The target is a transporter from Pseudomonadota, possibly just one domain of it.

Target sequence: MSTPETPPPAPPASKPTQPRNPLHGVTLEAMVVGLADYFGWDELGQQIPIRCFQIDPSVGSSLKFLRKTPWAREKVESLYLFMLRDQRRNAQD

Starting nanobody, numbered sequentially rather than by an antibody scheme: QVQLQESGGGLVQAGGSLRLSCAAAGRTLSDDDVGWFRQAPGKEREFVGTMNWRTGSTYYADSVKGRFIISRDNAKNTVYLQMNSLKPEDTAVYYCAAFVLDRRKGDYEAYWGQGTQVTVSS

Predicted starting complex, target first:
Amino acid sequence: MSTPETPPPAPPASKPTQPRNPLHGVTLEAMVVGLADYFGWDELGQQIPIRCFQIDPSVGSSLKFLRKTPWAREKVESLYLFMLRDQRRNAQD
Amino acid sequence: QVQLQESGGGLVQAGGSLRLSCAAAGRTLSDDDVGWFRQAPGKEREFVGTMNWRTGSTYYADSVKGRFIISRDNAKNTVYLQMNSLKPEDTAVYYCAAFVLDRRKGDYEAYWGQGTQVTVSS
């Protein structure tokens, strides 16, 4: 009878680190206000070329569209994250 | 208020090309976002790309960027999807959509076509 053989311990499980949600606590409105302030509506409409950013843009009209349109919200969220990284880089100067 | 009819789907070999059409009726598209979505079996419908009708500006999902081209013909009130370098993972039902500001409601309405099947064989 062989001794009970335990398999070698797995390497210490890297507890799956939930990625931090960098948008935690950030409302869609805050993202749109931030993007419009940072880029201006013209550049925002070039980055995300949708009607609400290119034709009579405003925070209110944009929110009407984005709240119904998950594909567009995802693009807004991505650009907002880019903006935050860009702001950090520029502030180091 | 807007009826959308897709056409041009079919079977194509990997690496091939196919052009989809979406004819709009009921009203002229003038400054609406119009575009393409797709749904593979057992998956949720996913964004492919859109065009702002007035400006002609286009916006694509990363998975199709550089391979798919959206265009329009104002006279025919029609939007197109040129699909190049097709892959088996592009196999899906493709839907045309228009996102129209309804001035009476002061809100957006989404209109969808019935879909056209695209099958890419390996």

All structures and binding effects here are model predictions, and experiments might show something different.

What happens when the starting nanobody takes Ser57→Thr in CDR2 together with Gly106→Lys and Tyr108→Phe in CDR3?

Prediction: Affinity falls sharply, and the starting design stays. Originally, Ser57 hydrogen-bonds to target Gln54, the Gly106 backbone bonds to target Lys64, and Tyr108 touches target Arg51, Lys64, Phe65 and Lys68. The variant cannot be placed reliably on the target, and no single mutation can be blamed.

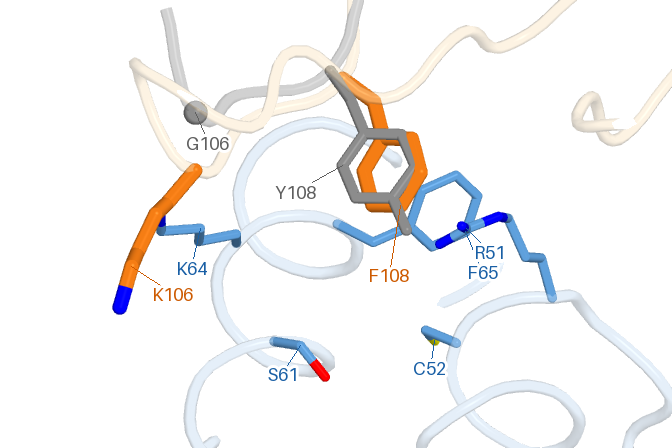
Tyr108→Phe and Gly106→Lys overlaid on the earlier pose near target Arg51, Lys64 and Phe65, with old side chains gray, new ones orange and target residues blue. Dashes in these pictures mark polar contacts in a single prediction; some don't hold up in repeat predictions, and the text doesn't count them.

What does Asp107→Gln do in CDR3?

Prediction: This design is expected to be a far weaker binder and is dropped. Asp107 forms a salt bridge with target Lys68, whereas the glutamine variant has no dependable pose. Losing a negative charge beside the target's lysines is a plausible cause.

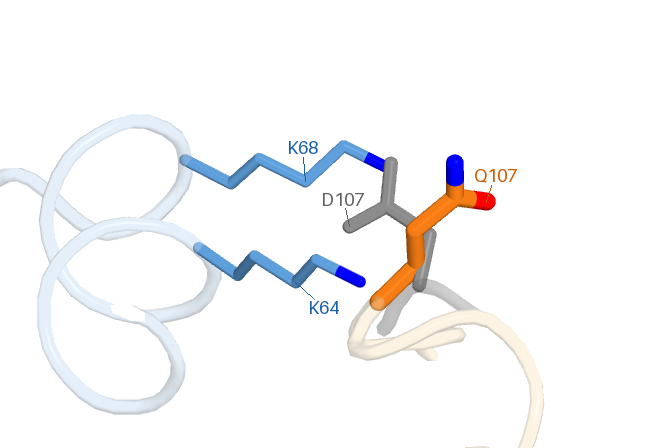
Asp107→Gln overlaid on the earlier pose, with target Lys64 and Lys68.

How does Asp31→Phe in CDR1 fare alongside Asp107→Ser and Tyr108→Phe?

Prediction: The combination is predicted to be severely damaging, so the starting design remains. It removes the acids that pair with target Arg51 and Lys68, as well as the tyrosine hydroxyl. Any of these losses could matter, and the modelled complex is too uncertain to show new contacts.

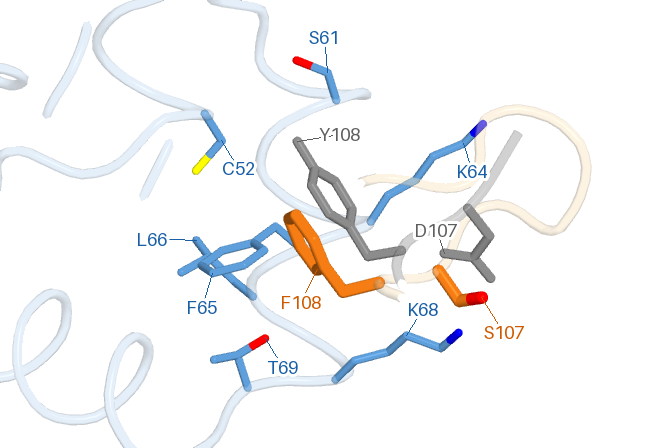
Tyr108→Phe and Asp107→Ser overlaid on the earlier pose, near target Lys64, Phe65 and Lys68.

What is the effect of Tyr59→Trp in CDR2?

Prediction: Affinity rises, making this the best design so far. Tyrosine rests against target Pro49 and Lys75. Tryptophan keeps both and also reaches Ile48, Ile50, Trp71 and Ala72. Its larger ring probably covers more of this mostly nonpolar patch, where a target loop meets a helix. The gain comes even though binder Arg103 now lies near the like-charged target Arg51.

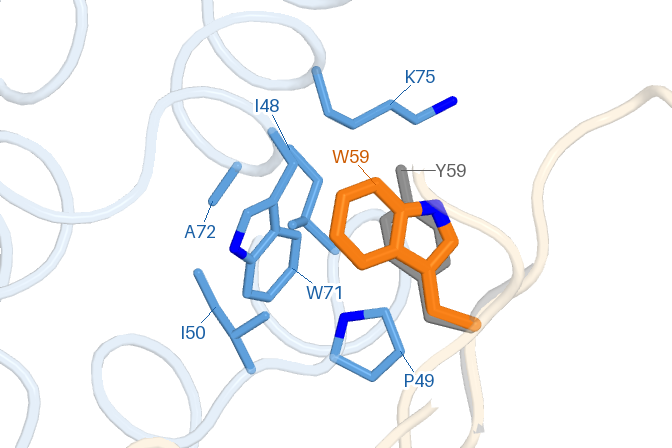
Tyr59→Trp in the new pose, among target Ile48, Pro49, Ile50, Trp71, Ala72 and Lys75.

With Trp59 in place, what follows from Tyr108→Gln?

Prediction: A weaker binder is expected, and Tyr108 stays. Glutamine still touches target Arg51 and Phe65 and keeps the backbone bond to Lys68, but loses the hydrogen bond to Arg51 and the packing on Lys64. Binder Phe99 and Gly106 also lose contacts. A flexible amide seems a poor stand-in for the ring.

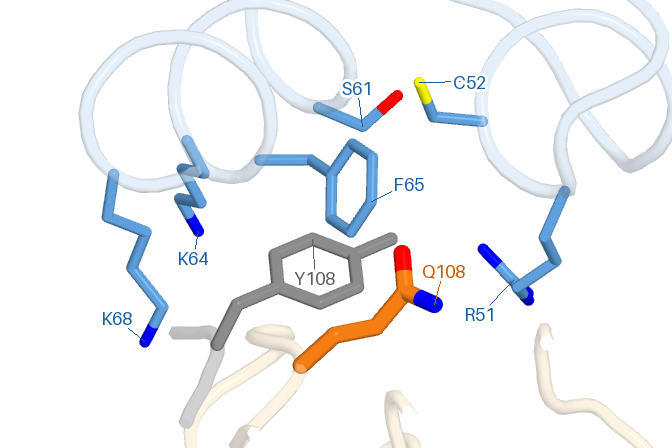
Tyr108→Gln beside target Arg51, Lys64, Phe65 and Lys68.

How does the design respond to Thr58→Phe in CDR2?

Prediction: The mutation is tolerated but brings no gain and is not kept. Either side chain only grazes target Pro49, so the added ring appears to have little to pack against. Elsewhere, binder Asn52 loses its hydrogen bond to target Gln54, and Tyr108 gains packing on target Arg51.

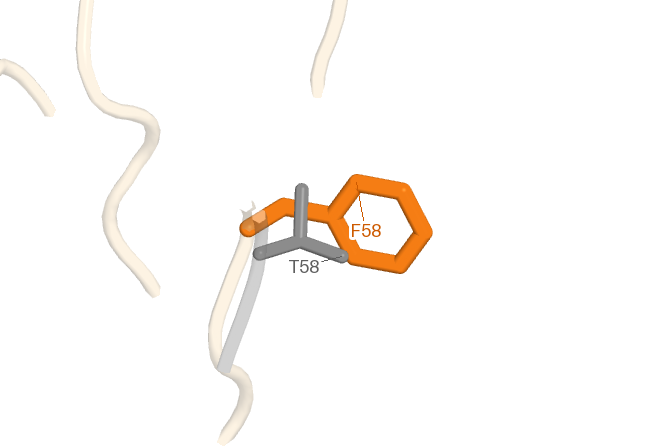
Thr58→Phe, with no target residue near enough to draw.

What about Tyr108→Ile?

Prediction: Affinity drops steeply, and the tyrosine is retained. Isoleucine packs against target Phe65 and Lys68 but makes neither of the tyrosine's hydrogen bonds. The salt bridge from binder Asp31 to target Arg51 also goes, as do contacts from binder Phe99 and Gly106. A short, branched side chain may unsettle the surrounding interface.

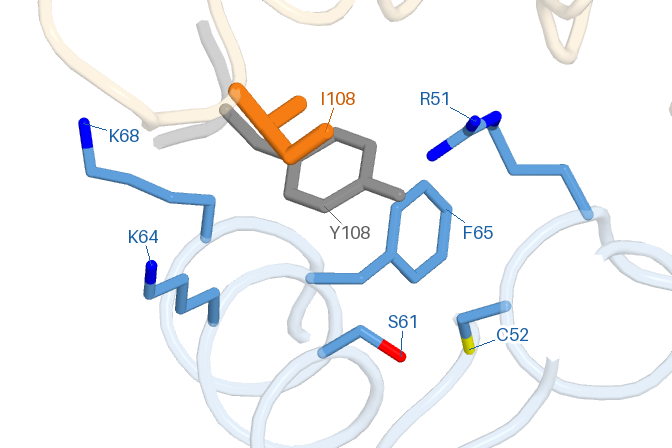
Tyr108→Ile beside target Arg51, Lys64, Phe65 and Lys68.

And Tyr108→Phe on its own?

Prediction: This is predicted to be damaging, leaving the best design so far unchanged. Phenylalanine packs only on target Phe65, with the links to Arg51, Lys64 and Lys68 gone. Taken with glutamine and isoleucine, this suggests that the site favors a ring and a polar tip together.

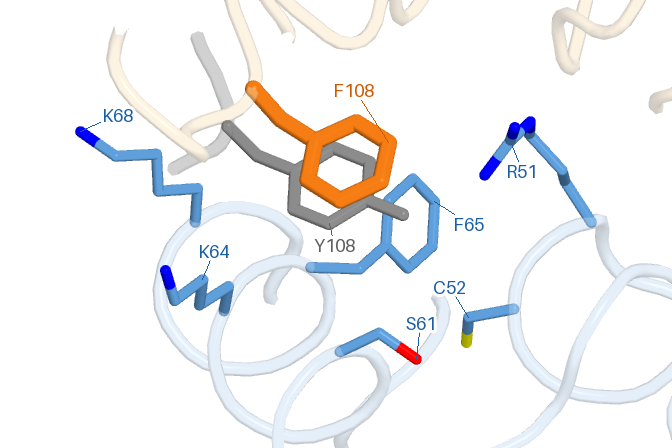
Tyr108→Phe beside target Arg51, Lys64, Phe65 and Lys68.

What does Asn52→Val do in CDR2?

Prediction: The mutation is predicted to be advantageous and joins Trp59 in the best design so far. Asparagine's hydrogen bond to target Gln54 gives way to valine packing on target Ile50 and Arg51. Binder Asp33 also gains contact with target Phe65, while Ser57 leaves target Pro49. Nonpolar packing here is probably worth more than an exposed hydrogen bond.

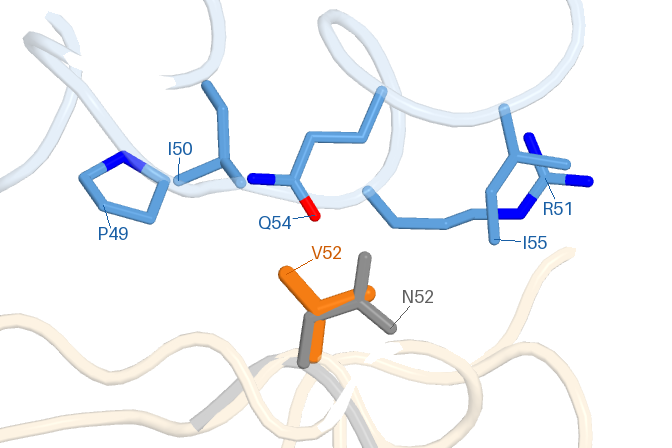
Asn52→Val near target Ile50, Arg51 and Gln54.

How do Asp31→Gln, Trp59→Thr and Tyr108→Arg act together?

Prediction: Affinity falls a long way, and none of them is kept. The design gives up the salt bridge to target Arg51 and the tryptophan's broad packing, and introduces a positive charge where Tyr108 meets the target's lysines. No convincing pose emerges, and these effects cannot be separated.

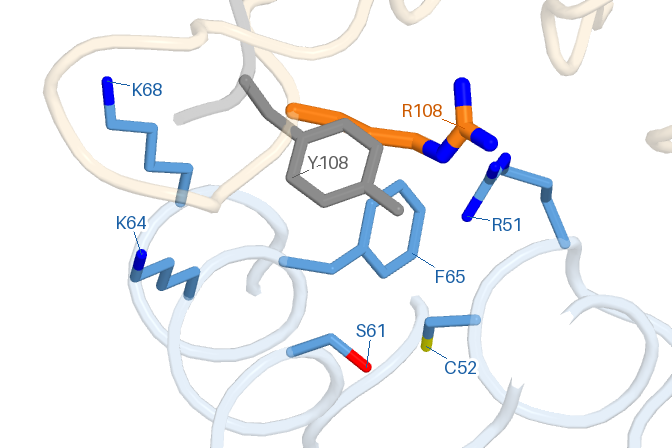
Tyr108→Arg overlaid on the earlier pose, near target Arg51, Lys64, Phe65 and Lys68.

What comes of Leu101→Gln in CDR3?

Prediction: Affinity is about level, so the mutation is not adopted. Glutamine, like leucine, merely brushes target Arg51. Binder Gly106 loses its backbone bond to target Lys64 and Asp107 its salt bridge to target Lys68, while Tyr108 gains packing on that lysine. These particular CDR3 contacts seem able to shift at little cost.

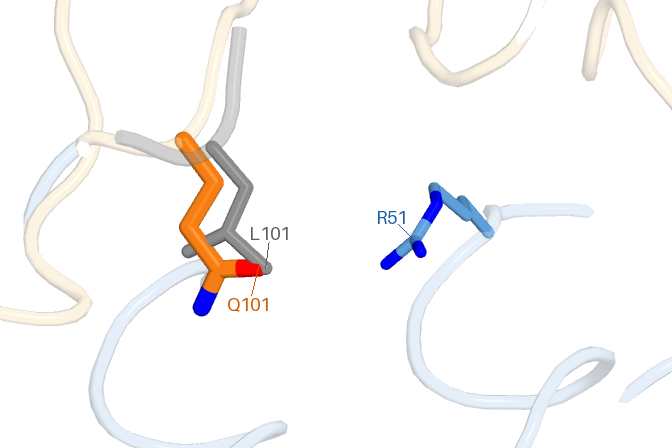
Leu101→Gln in the new pose, with target Arg51.

What if Leu101→Gln comes with Lys105→Thr and Ala110→Val, also in CDR3?

Prediction: A stronger binder is expected, and all three mutations enter the best design so far. Gln101 now hydrogen-bonds to target Arg51. Lys105 has no stable contact, but the Thr105 backbone bonds to target Lys64, while the Gly106 bond disappears. Binder Asp107 pairs with Lys64 too, and Arg103 is no longer close to target Arg51. Neither alanine nor valine at position 110 makes lasting contact with the target.

Removing a lysine may help against this positively charged surface. Since Gln101 alone changes little, the gain seems to need at least one of the other mutations, but neither is tested singly.

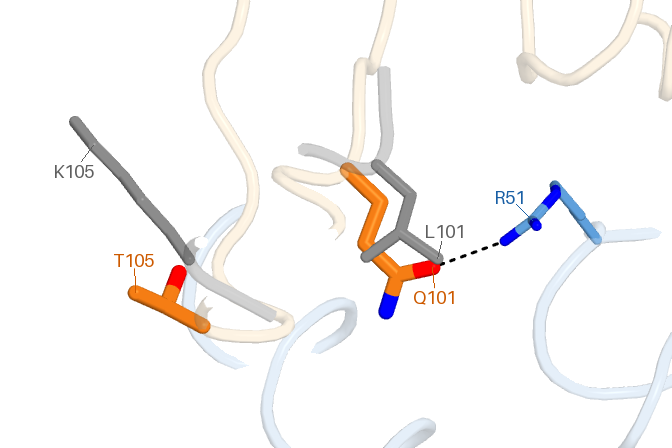
Leu101→Gln and Lys105→Thr, with target Arg51.

What is the effect of Asp33→Asn in CDR1?

Prediction: The mutation is predicted to be highly damaging, and Asp33 stays. Asparagine keeps the same hydrogen bond to the backbone of target Arg51 and the same packing on Arg51 and Phe65. However, binder Asp31 loses its salt bridge and Tyr108 its backbone bond to target Lys68. Aspartate and asparagine have nearly the same shape, so the negative charge is probably what matters.

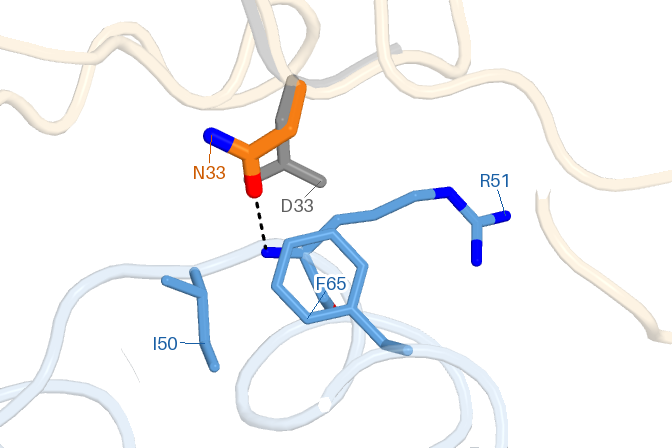
Asp33→Asn beside target Ile50, Arg51 and Phe65.

How does Glu109→Gln in CDR3 fare?

Prediction: Affinity barely moves, and the mutation is set aside. Glutamate only skims target Lys68 and glutamine has no steady contact, so this peripheral charge seems dispensable. Binder Tyr108 loses its hydrogen bond to target Arg51 without evident cost, suggesting that this bond alone does not explain the tyrosine's value.

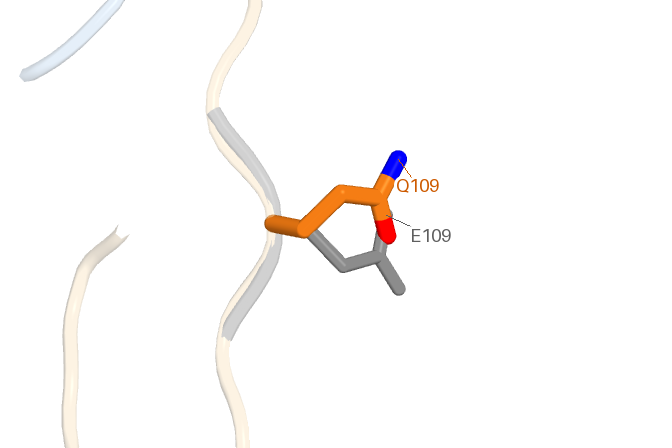
Glu109→Gln in the new pose, with no target residue in drawing range.

What happens with Asp107→Glu?

Prediction: The change is tolerated, without improving on the best design so far. Aspartate's salt bridge to target Lys64 becomes simple packing by glutamate. Compared with glutamine, tried on the starting design, this hints that a negative charge in the area matters more than one exact pairing.

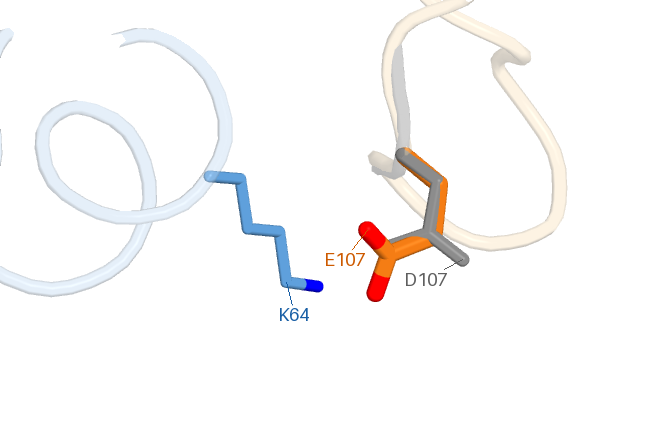
Asp107→Glu beside target Lys64.

What does Ser57→Gly do?

Prediction: This design is expected to bind about as well, and Ser57 remains. The hydrogen bond to target Gln54 is lost, leaving only glancing contact with Pro49 and Gln54, and binder Arg103 again approaches target Arg51. The serine's bond apparently contributes little.

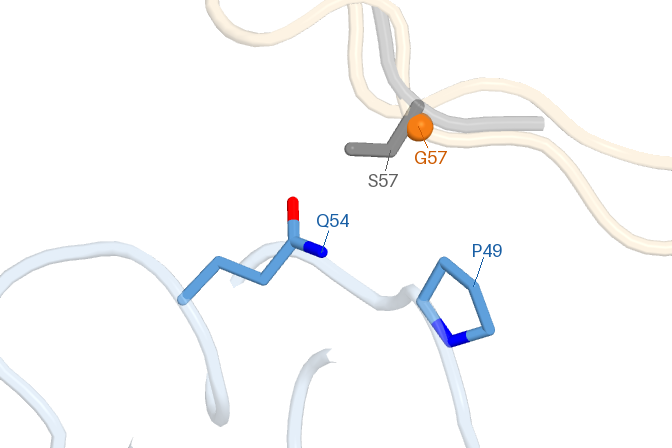
Ser57→Gly near target Pro49 and Gln54.

What results from combining Asp31→Gln, Arg54→Lys in CDR2 and Tyr108→Arg?

Prediction: Affinity falls heavily, and the combination is not kept. Gln31 hydrogen-bonds to target Arg51 but cannot form a salt bridge. Binder Lys54 rests on target Ile55 just as the arginine does. Arg108 packs on target Phe65 and Lys68 and bonds to Thr69 and the Lys68 backbone, but loses Arg51 and Lys64. Binder Gln101 and Asp107 also lose their polar links. Extra positive charge facing a basic surface may be responsible, though the mutations are not separated.

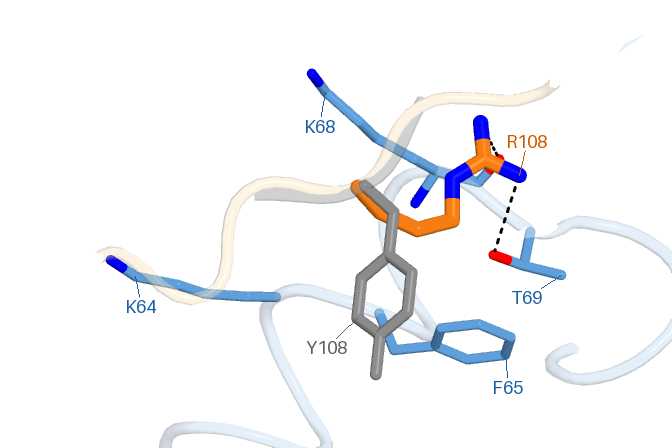
Tyr108→Arg in the new pose, with target Lys64, Phe65, Lys68 and Thr69.

The best design overall carries Asn52→Val, Tyr59→Trp, Leu101→Gln, Lys105→Thr and Ala110→Val. It has a confidently modelled interface and is expected to be a much stronger binder than the starting nanobody.

Final sequence: QVQLQESGGGLVQAGGSLRLSCAAAGRTLSDDDVGWFRQAPGKEREFVGTMVWRTGSTWYADSVKGRFIISRDNAKNTVYLQMNSLKPEDTAVYYCAAFVQDRRTGDYEVYWGQGTQVTVSS

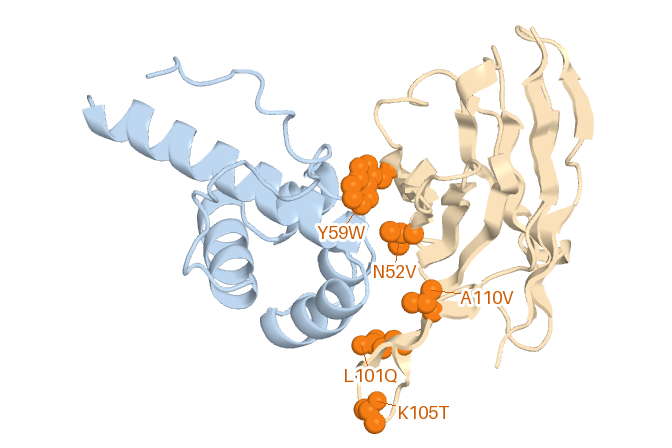
The final complex, with the target pale blue, the binder pale orange and the mutated side chains as orange spheres.

Against this target, the predictions favor nonpolar packing on one patch and acidic or polar groups on the other. Tryptophan at binder position 59 covers the surface from target Ile48 to Ile50 and around Trp71. A small nonpolar valine at 52 packs on target Ile50 and Arg51, while binder Phe37, Phe47, Thr50 and Phe99 also contact target Trp71.

Facing target Arg51, Lys64 and Lys68, the predictions favor aspartate at binder position 33, an acid at 107 and tyrosine at 108. Asp31 also looks worth keeping, although it is only ever changed alongside other residues. Gln101, Thr105 and Val110 are favored as a set, and positions 57, 58 and 109 tolerate the single mutations tried. The changes to avoid are neutralizing Asp33 or Asp107, replacing Tyr108 and, probably, adding positive charge opposite the target's basic residues.